The binder in this exercise, a nanobody, covers a largely helical surface of a DUF1638 domain-containing protein from Sporomusa. Aromatic and aliphatic side chains make up much of that surface, interspersed with polar residues and loops. All structures and binding outcomes here come from computation, with no experiment behind them.

Target: MKVCFLGCGIFQLELDKVIAEFEQEQLFDCEFSTVYLPLRVHVDLKKLQEKLIEALTAVQADKVILLFGEKCHPLFYEFLQGYELVRLQGANCWEIFLGELLPDGQARNPKTFYMTSSWLVRWREFFDPGWGVDDVAMRQAFAFYDTIVLVDTGVCDITDEAVLEFFEYAQVPIEIEAGDLTLFKNNMMAAVREALGAN

Starting nanobody: DVQLQESGGGSVQAGGSLTLSCTASGLDLGRYNTGWYRQAPGKERELIATINPRGDTIYKDSVQGRFIITRDNTGDNTKSTVTLQMNRLKPEDTAVYYCNTLNIRYAFSTWGQGTRVTVSS

This is the structural model for those sequences.
Amino acid sequence: MKVCFLGCGIFQLELDKVIAEFEQEQLFDCEFSTVYLPLRVHVDLKKLQEKLIEALTAVQADKVILLFGEKCHPLFYEFLQGYELVRLQGANCWEIFLGELLPDGQARNPKTFYMTSSWLVRWREFFDPGWGVDDVAMRQAFAFYDTIVLVDTGVCDITDEAVLEFFEYAQVPIEIEAGDLTLFKNNMMAAVREALGAN
Amino acid sequence: DVQLQESGGGSVQAGGSLTLSCTASGLDLGRYNTGWYRQAPGKERELIATINPRGDTIYKDSVQGRFIITRDNTGDNTKSTVTLQMNRLKPEDTAVYYCNTLNIRYAFSTWGQGTRVTVSS
């Protein structure tokens, strides 16, 4: 049986590590594949829909796990109707990594913008000025937030230079937190079990 | 499809006024940053006004004091409208006007098709 993860390229480093662990530990009796969409496709809703449908049409797998947050496109439910997909729990990519709630069960502050170390190294692909969105508009969007929490998932280096460069762009205080892949791996395991059990 | 729809474009004499509206299907404009951009023939698209979910606004200098961006959340969060009131129009304001919505939490942006504004001398 072939199980394909089809999703946003922001997950690539974390997911490749988790899949390698699945294979090393022999947790599942299936063959894994991945298809990652470019990050700049994510930021244009019309292009995201087009490229996702194109990729779903071309995928050669028995089961497909969709690796996007539920709200990464407002109409995912509508245009994905008719595709047999396993969906992840989480409204966006950081909820897939961190969970909707704080560890003590309290709601997260809506004025906190979460990002991962993978986000930090690739943020210009998300917020590319070449798409015609002005830096003034982007900075105003960031000004809604009181704090950026940068979660270090351990899959790539966080440098002071990268943090400073992003701070100069966003103009929001950045706090760095240590993180891990435990919740993300558990979410991927649950998605694989669902894909295999639906068989 | 997520669709932004601009309306209210047309022809007007210099010194006149027009009101542009931006509405959306598939998303609530009250939760996102919304901006008006314009593109005159042969020119780059330029940002002229923005409004964020808190209601804070920013204007380009060339329209400051003449253009007013507002958001109307008429009691139903699913039907927010973003409006650009354009006063004391000049021939230089002739352009196609585009609405853009931006959400950095979910990392997406989308554009309308544009509405043409012509200001005659």

Numbering runs sequentially along each chain, with no antibody scheme applied. Substitutions are always in the binder, and each mutant is built on and compared with the working design, the best so far. CDR1, CDR2 and CDR3 are the nanobody's variable loops.

## Mutant 1

Arg54Leu + Ile104Val + Ala107His is predicted to bind about as tightly as the starting design, which we keep. In CDR2, Leu54 still touches target Phe144 but gives up arginine's backbone hydrogen bonds. In CDR3, Val104 loses target Met138 and Tyr145, while His107 adds packing against target His42 and Cys93. Gains and losses may cancel.

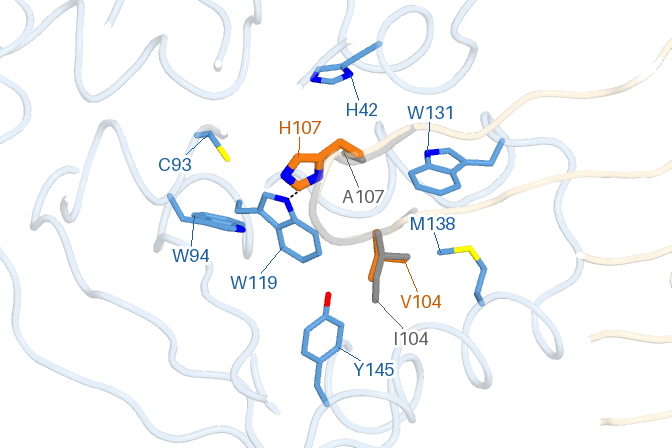
Ile104Val and Ala107His near target His42, Cys93, Met138 and Tyr145, with old side chains gray, new ones orange and target residues blue. Here and below, any dashes link polar atoms that lie close in one sampled model; the text counts only contacts that most of the models share.

## Mutant 2

Our model suggests that Arg31Ser + Ala107Ile enhances recognition of the target, so this becomes the working design. Binder position 31, in CDR1, makes no lasting contact either way. Ile107 keeps alanine's backbone hydrogen bond to target His42 and its packing on Trp119 and Phe126, and adds packing on His42 and Trp131. Fuller occupation of this aromatic pocket is a plausible cause, though neither substitution is tested alone.

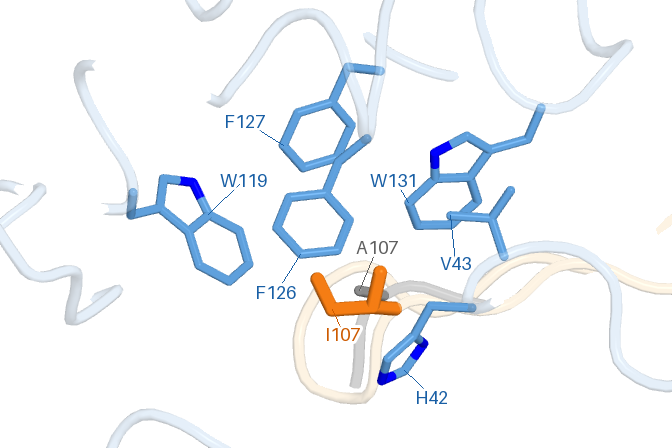
Ala107Ile among target His42, Trp119, Phe126 and Trp131.

## Mutant 3

The predicted interaction of Asn33Leu + Asp56Asn + Asn100Asp is far weaker than the working design's. Beforehand, binder Asn33 rests on target Ala141, the Asp56 backbone hydrogen-bonds to target Gln140, and Asn100 grazes target Val133. The mutant has no reliable modelled placement, so we cannot tell which contact suffers.

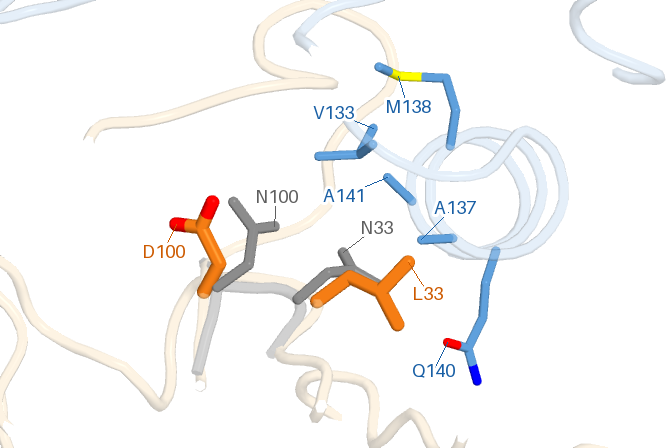
Asn33Leu and Asn100Asp laid onto the earlier design's pose, near target Val133, Gln140 and Ala141.

## Mutant 4

With Leu102Asp + Ile104Pro + Arg105Thr, the predicted binding is much looser, and we discard the mutant. Again the model cannot place it with confidence. Binder Leu102 and Ile104 normally cover nonpolar target residues, including Trp131, Val133 and Phe142, while Arg105 makes only glancing contact. Burying a charge there is probably costly, and proline may distort CDR3.

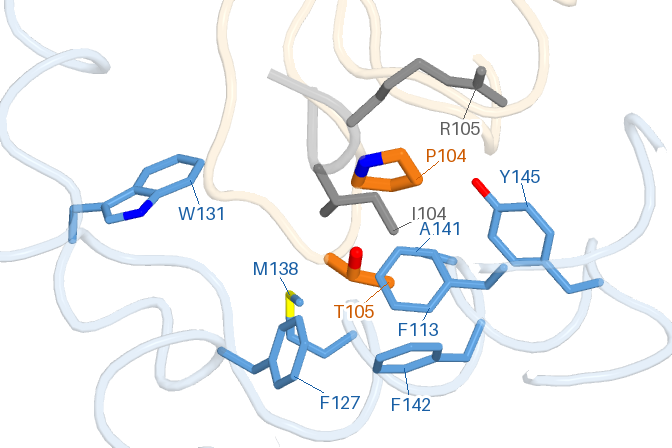
Ile104Pro and Arg105Thr near target Phe113, Trp131, Phe142 and Tyr145.

## Mutant 5

Leu102Phe is predicted to improve recognition, and we carry it forward. The ring retains leucine's contacts with target Trp131, Val133 and Ala137 and extends to Met138 and Ala141. This single substitution suggests that, in this setting, covering more of the nonpolar patch pays.

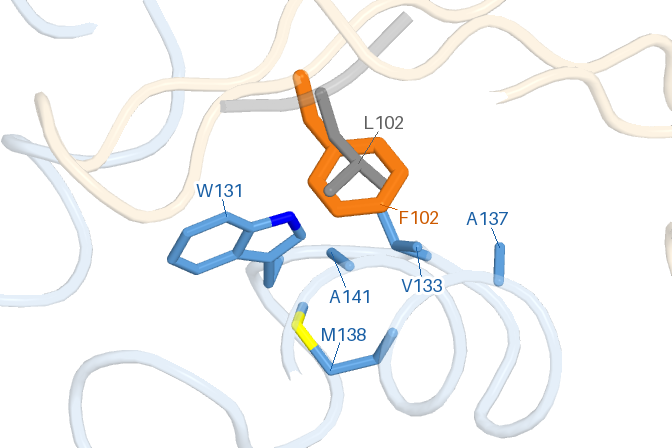
Leu102Phe beside target Trp131, Val133, Ala137, Met138 and Ala141.

## Mutant 6

The Asp56Thr + Thr57Asn + Ile104Leu variant loses predicted strength and is dropped. Binder Thr56 keeps the backbone hydrogen bond to target Gln140, but Asn57 loses threonine's faint contact with it. Leu104 gains target Phe127 and gives up Phe113 and Tyr145. Either the CDR2 changes or this repacking could be responsible.

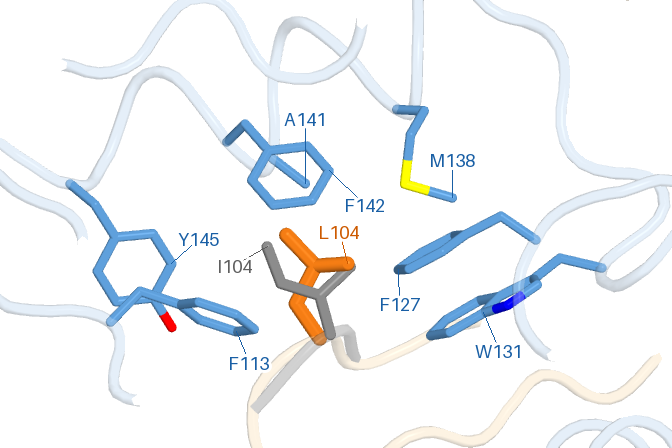
Ile104Leu among target Phe113, Phe127, Phe142 and Tyr145.

## Mutant 7

Next is Phe102Val + Phe108Tyr, predicted to bind about as tightly as the working design, which stays. Val102 retains only target Val133 and Met138. In CDR3, Tyr108 keeps phenylalanine's packing on target Leu45 and Pro74 and adds Cys72. Binder Asn33 also gains a hydrogen bond to the target's Ala137 backbone, perhaps offsetting the lost ring.

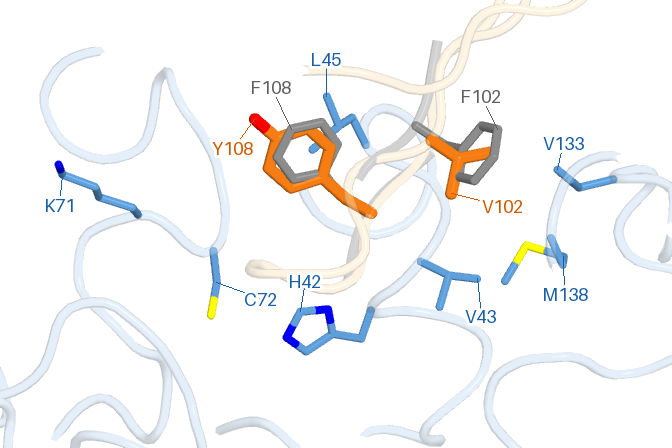
Phe102Val and Phe108Tyr near target Leu45, Cys72, Val133 and Met138.

## Mutant 8

Our model suggests that Asn33Leu alone severely hinders recognition, so asparagine stays. Leucine adds target Ala137 and Gln140 to the existing Ala141 contact, but binder Phe102 loses Ala137 and Ile104 loses Met138. Leucine may crowd CDR3, and its side chain cannot hydrogen-bond. More contact at one position need not improve the whole interface.

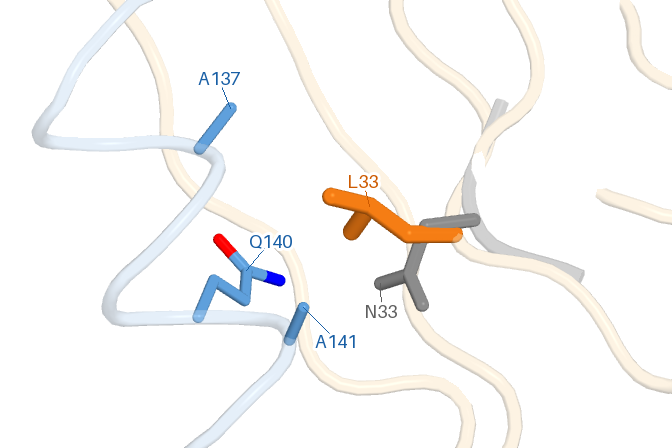
Asn33Leu beside target Ala137, Gln140 and Ala141.

## Mutant 9

The interaction made by Asn52Lys is predicted to weaken sharply, and we reject it. Binder Asn52, in CDR2, packs against target Gln140, whereas the lysine mutant finds no dependable placement. A long, charged side chain may fit poorly here, but there are no new contacts to confirm this.

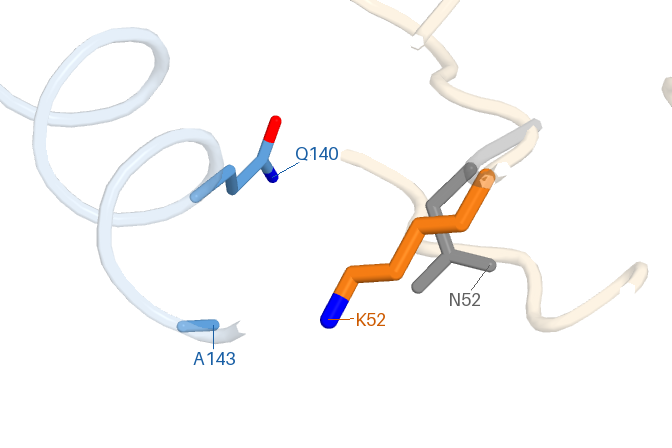
Asn52Lys near target Gln140 and Ala143.

## Mutant 10

Thr50Asp + Phe102Val + Ile104Leu gives a tighter predicted binder and becomes the working design. In CDR2, Asp50 keeps threonine's hydrogen bond to target Gln140 and adds packing there and on Ala137. Binder Asn52 and Asn33 gain hydrogen bonds to the target backbone at Gln140 and Ala137, respectively. Val102 and Leu104 both cover less than their predecessors. The richer polar network may outweigh that loss, although no substitution is isolated.

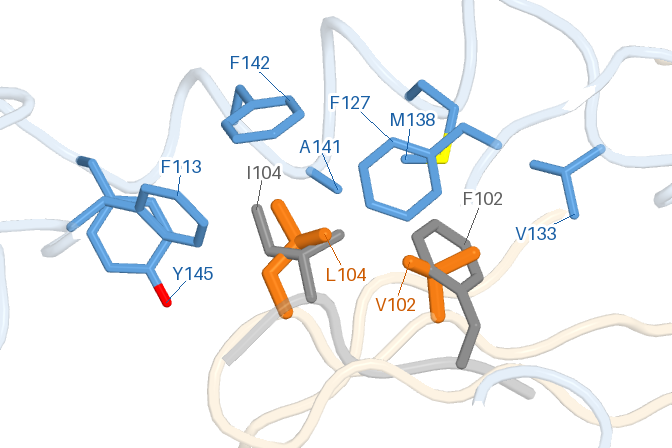
Phe102Val and Ile104Leu near target Val133, Met138, Phe142 and Tyr145.

## Mutant 11

Asp50Trp greatly impairs recognition in our model, so aspartate remains. Tryptophan still packs on target Ala137 and Gln140, but the hydrogen bond to Gln140 disappears, as does binder Asn33's bond to the Ala137 backbone. Position 50 seems to favor a small hydrogen-bonding group, which both threonine and aspartate supply.

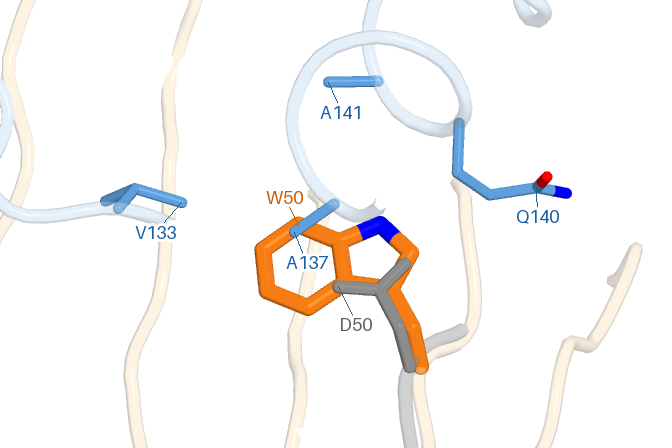
Asp50Trp beside target Ala137, Gln140 and Ala141.

## Mutant 12

The Leu27Pro + Arg105Ser + Phe108Asp variant loses a great deal of predicted strength and is set aside. In CDR1, Pro27 loses leucine's contact with target Pro74, and Asp108 abandons the ring's packing on Val43, Leu45 and Pro74. Ser105 trades a backbone hydrogen bond to target Asn92 for a bond to Tyr145. Uncovering the nonpolar patch around Pro74 is a likely cost.

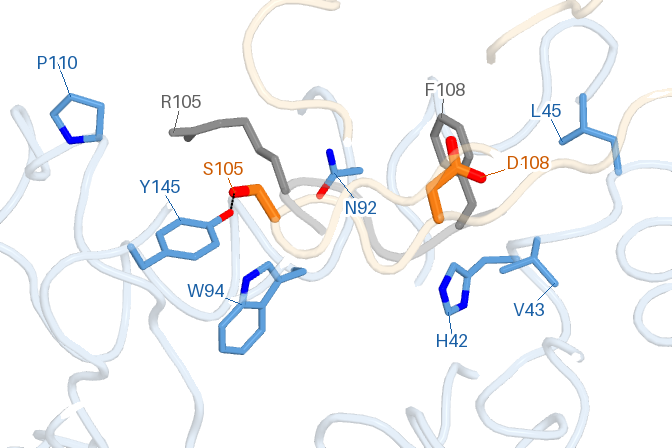
Arg105Ser and Phe108Asp near target Val43, Leu45, Asn92 and Tyr145.

## Mutant 13

For Ile51Leu, predicted binding is about as tight as before, and we retain isoleucine. Either side chain at this CDR2 position merely brushes target Gln140, so the swap probably changes little that the target encounters.

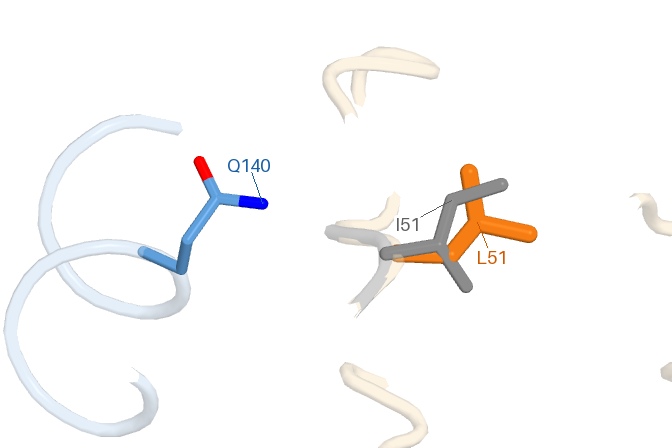
Ile51Leu near target Gln140.

## Mutant 14

Our model suggests that Arg54Met + Val102Tyr + Leu104Ile strongly hinders recognition, and we leave it behind. Met54 loses arginine's salt bridge to target Asp146 and its backbone hydrogen bonds to Ala143 and Phe144. Tyr102 hydrogen-bonds to the target's Ala137 backbone, while binder Asn33 loses its own bond there and its packing. Ile104 adds target Phe113 and Met138. Since mutant 1 tolerates losing Arg54, the disturbance at Asn33 may matter too.

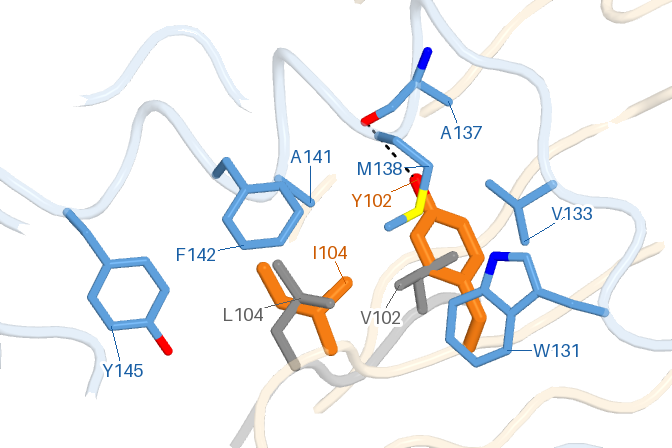
Val102Tyr and Leu104Ile near target Ala137, Met138, Phe142 and Tyr145.

## Mutant 15

The predicted interaction of Arg54Tyr + Tyr106Gln + Phe108Val is much weaker, so the working design stands. Tyr54 hydrogen-bonds to target Lys111 but forfeits the Asp146 salt bridge. Gln106 loses tyrosine's packing on target Lys71, Ala91 and Asn92, and Val108 no longer reaches Leu45 or Pro74. The two CDR3 rings probably provide coverage that these replacements cannot.

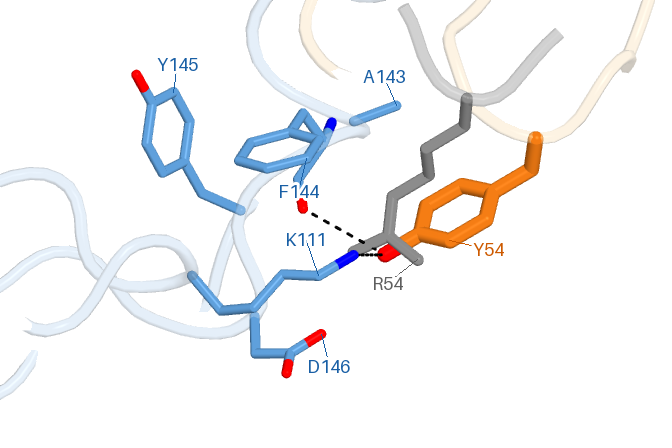
Arg54Tyr near target Lys111, Phe144 and Asp146.

## Mutant 16

Arg54Tyr + Asp56Asn + Asn100Met yields a far looser predicted binder and is not kept. Tyr54 again exchanges the salt bridge for a hydrogen bond to target Lys111. Asn56 preserves the backbone bond to target Gln140, Met100 loses a faint contact with Val133, and binder Asn33 loses its bond to Ala137. The contacts do not single out a cause.

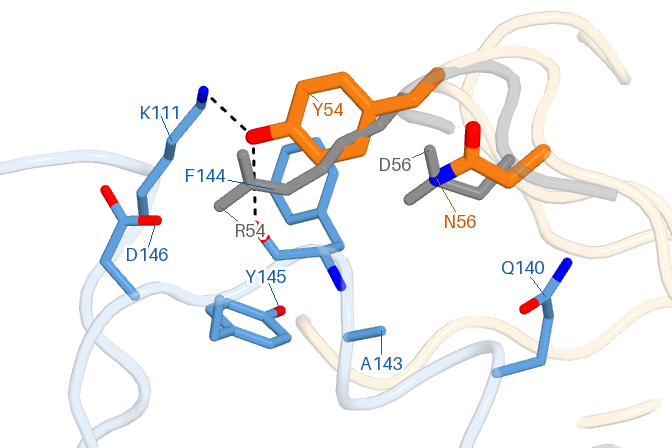
Arg54Tyr and Asp56Asn near target Lys111, Gln140, Phe144 and Asp146.

## Mutant 17

Our model suggests that Tyr32Val + Pro53Gly + Phe108Tyr enhances recognition, and we adopt it. Binder position 32 has no lasting contact either way, Gly53 loses most of proline's contact with target Phe144, and Tyr108 covers Val43, Leu45 and Pro74 as phenylalanine does. Binder Val102 gains target Ala141, while Asn33 loses its bond to Ala137. These small shifts do not explain the gain.

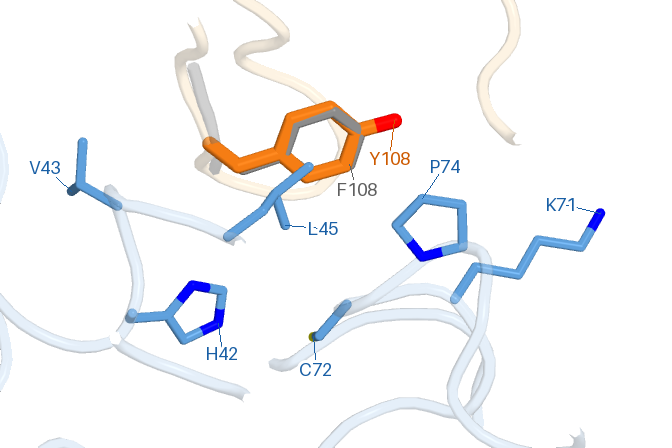
Phe108Tyr beside target Val43, Leu45 and Pro74.

## The final design and its lessons

Mutant 17 is the best overall, with a confidently modelled interface and far better predicted binding than the start. It carries Arg31Ser + Tyr32Val + Thr50Asp + Pro53Gly + Leu102Val + Ile104Leu + Ala107Ile + Phe108Tyr.

Final nanobody: DVQLQESGGGSVQAGGSLTLSCTASGLDLGSVNTGWYRQAPGKERELIADINGRGDTIYKDSVQGRFIITRDNTGDNTKSTVTLQMNRLKPEDTAVYYCNTVNLRYIYSTWGQGTRVTVSS

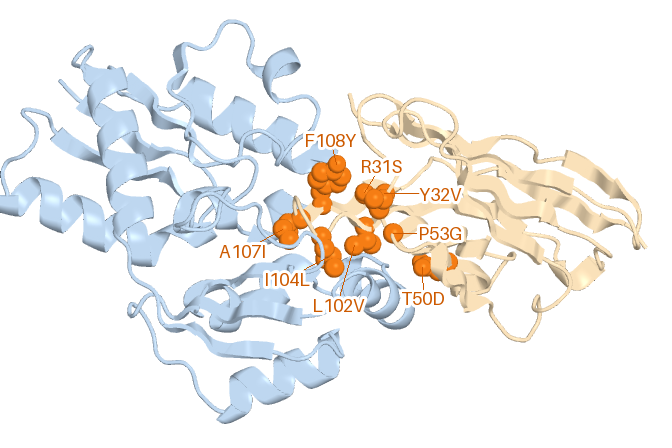
The final complex, with the target pale blue, the binder pale orange and side chains that differ from the start as orange spheres.

The predictions favor a CDR3 that covers the target's nonpolar patches. Binder positions 102 and 104 suit hydrophobic side chains facing target Met138, Ala141 and Phe142, though the preferred size seems to depend on the neighbors. Isoleucine at 107 suits the pocket formed by target His42, Trp119 and Phe126. Aromatic rings are favored at 106, against target Lys71, Ala91 and Asn92, and at 108, against Val43, Leu45 and Pro74.

Around target Gln140, the predictions favor compact polar residues: binder Asn33, Asp50 and Asn52. Arg54 is worth keeping for its bonds to target Asp146 and the nearby backbone, although its contribution is never isolated.

The clearest things to avoid are leucine at 33, tryptophan at 50 and lysine at 52, each of which sharply weakens predicted binding on its own. Combined substitutions also caution against aspartate at 102 or 108, proline at 104, and removing the rings at 106 and 108.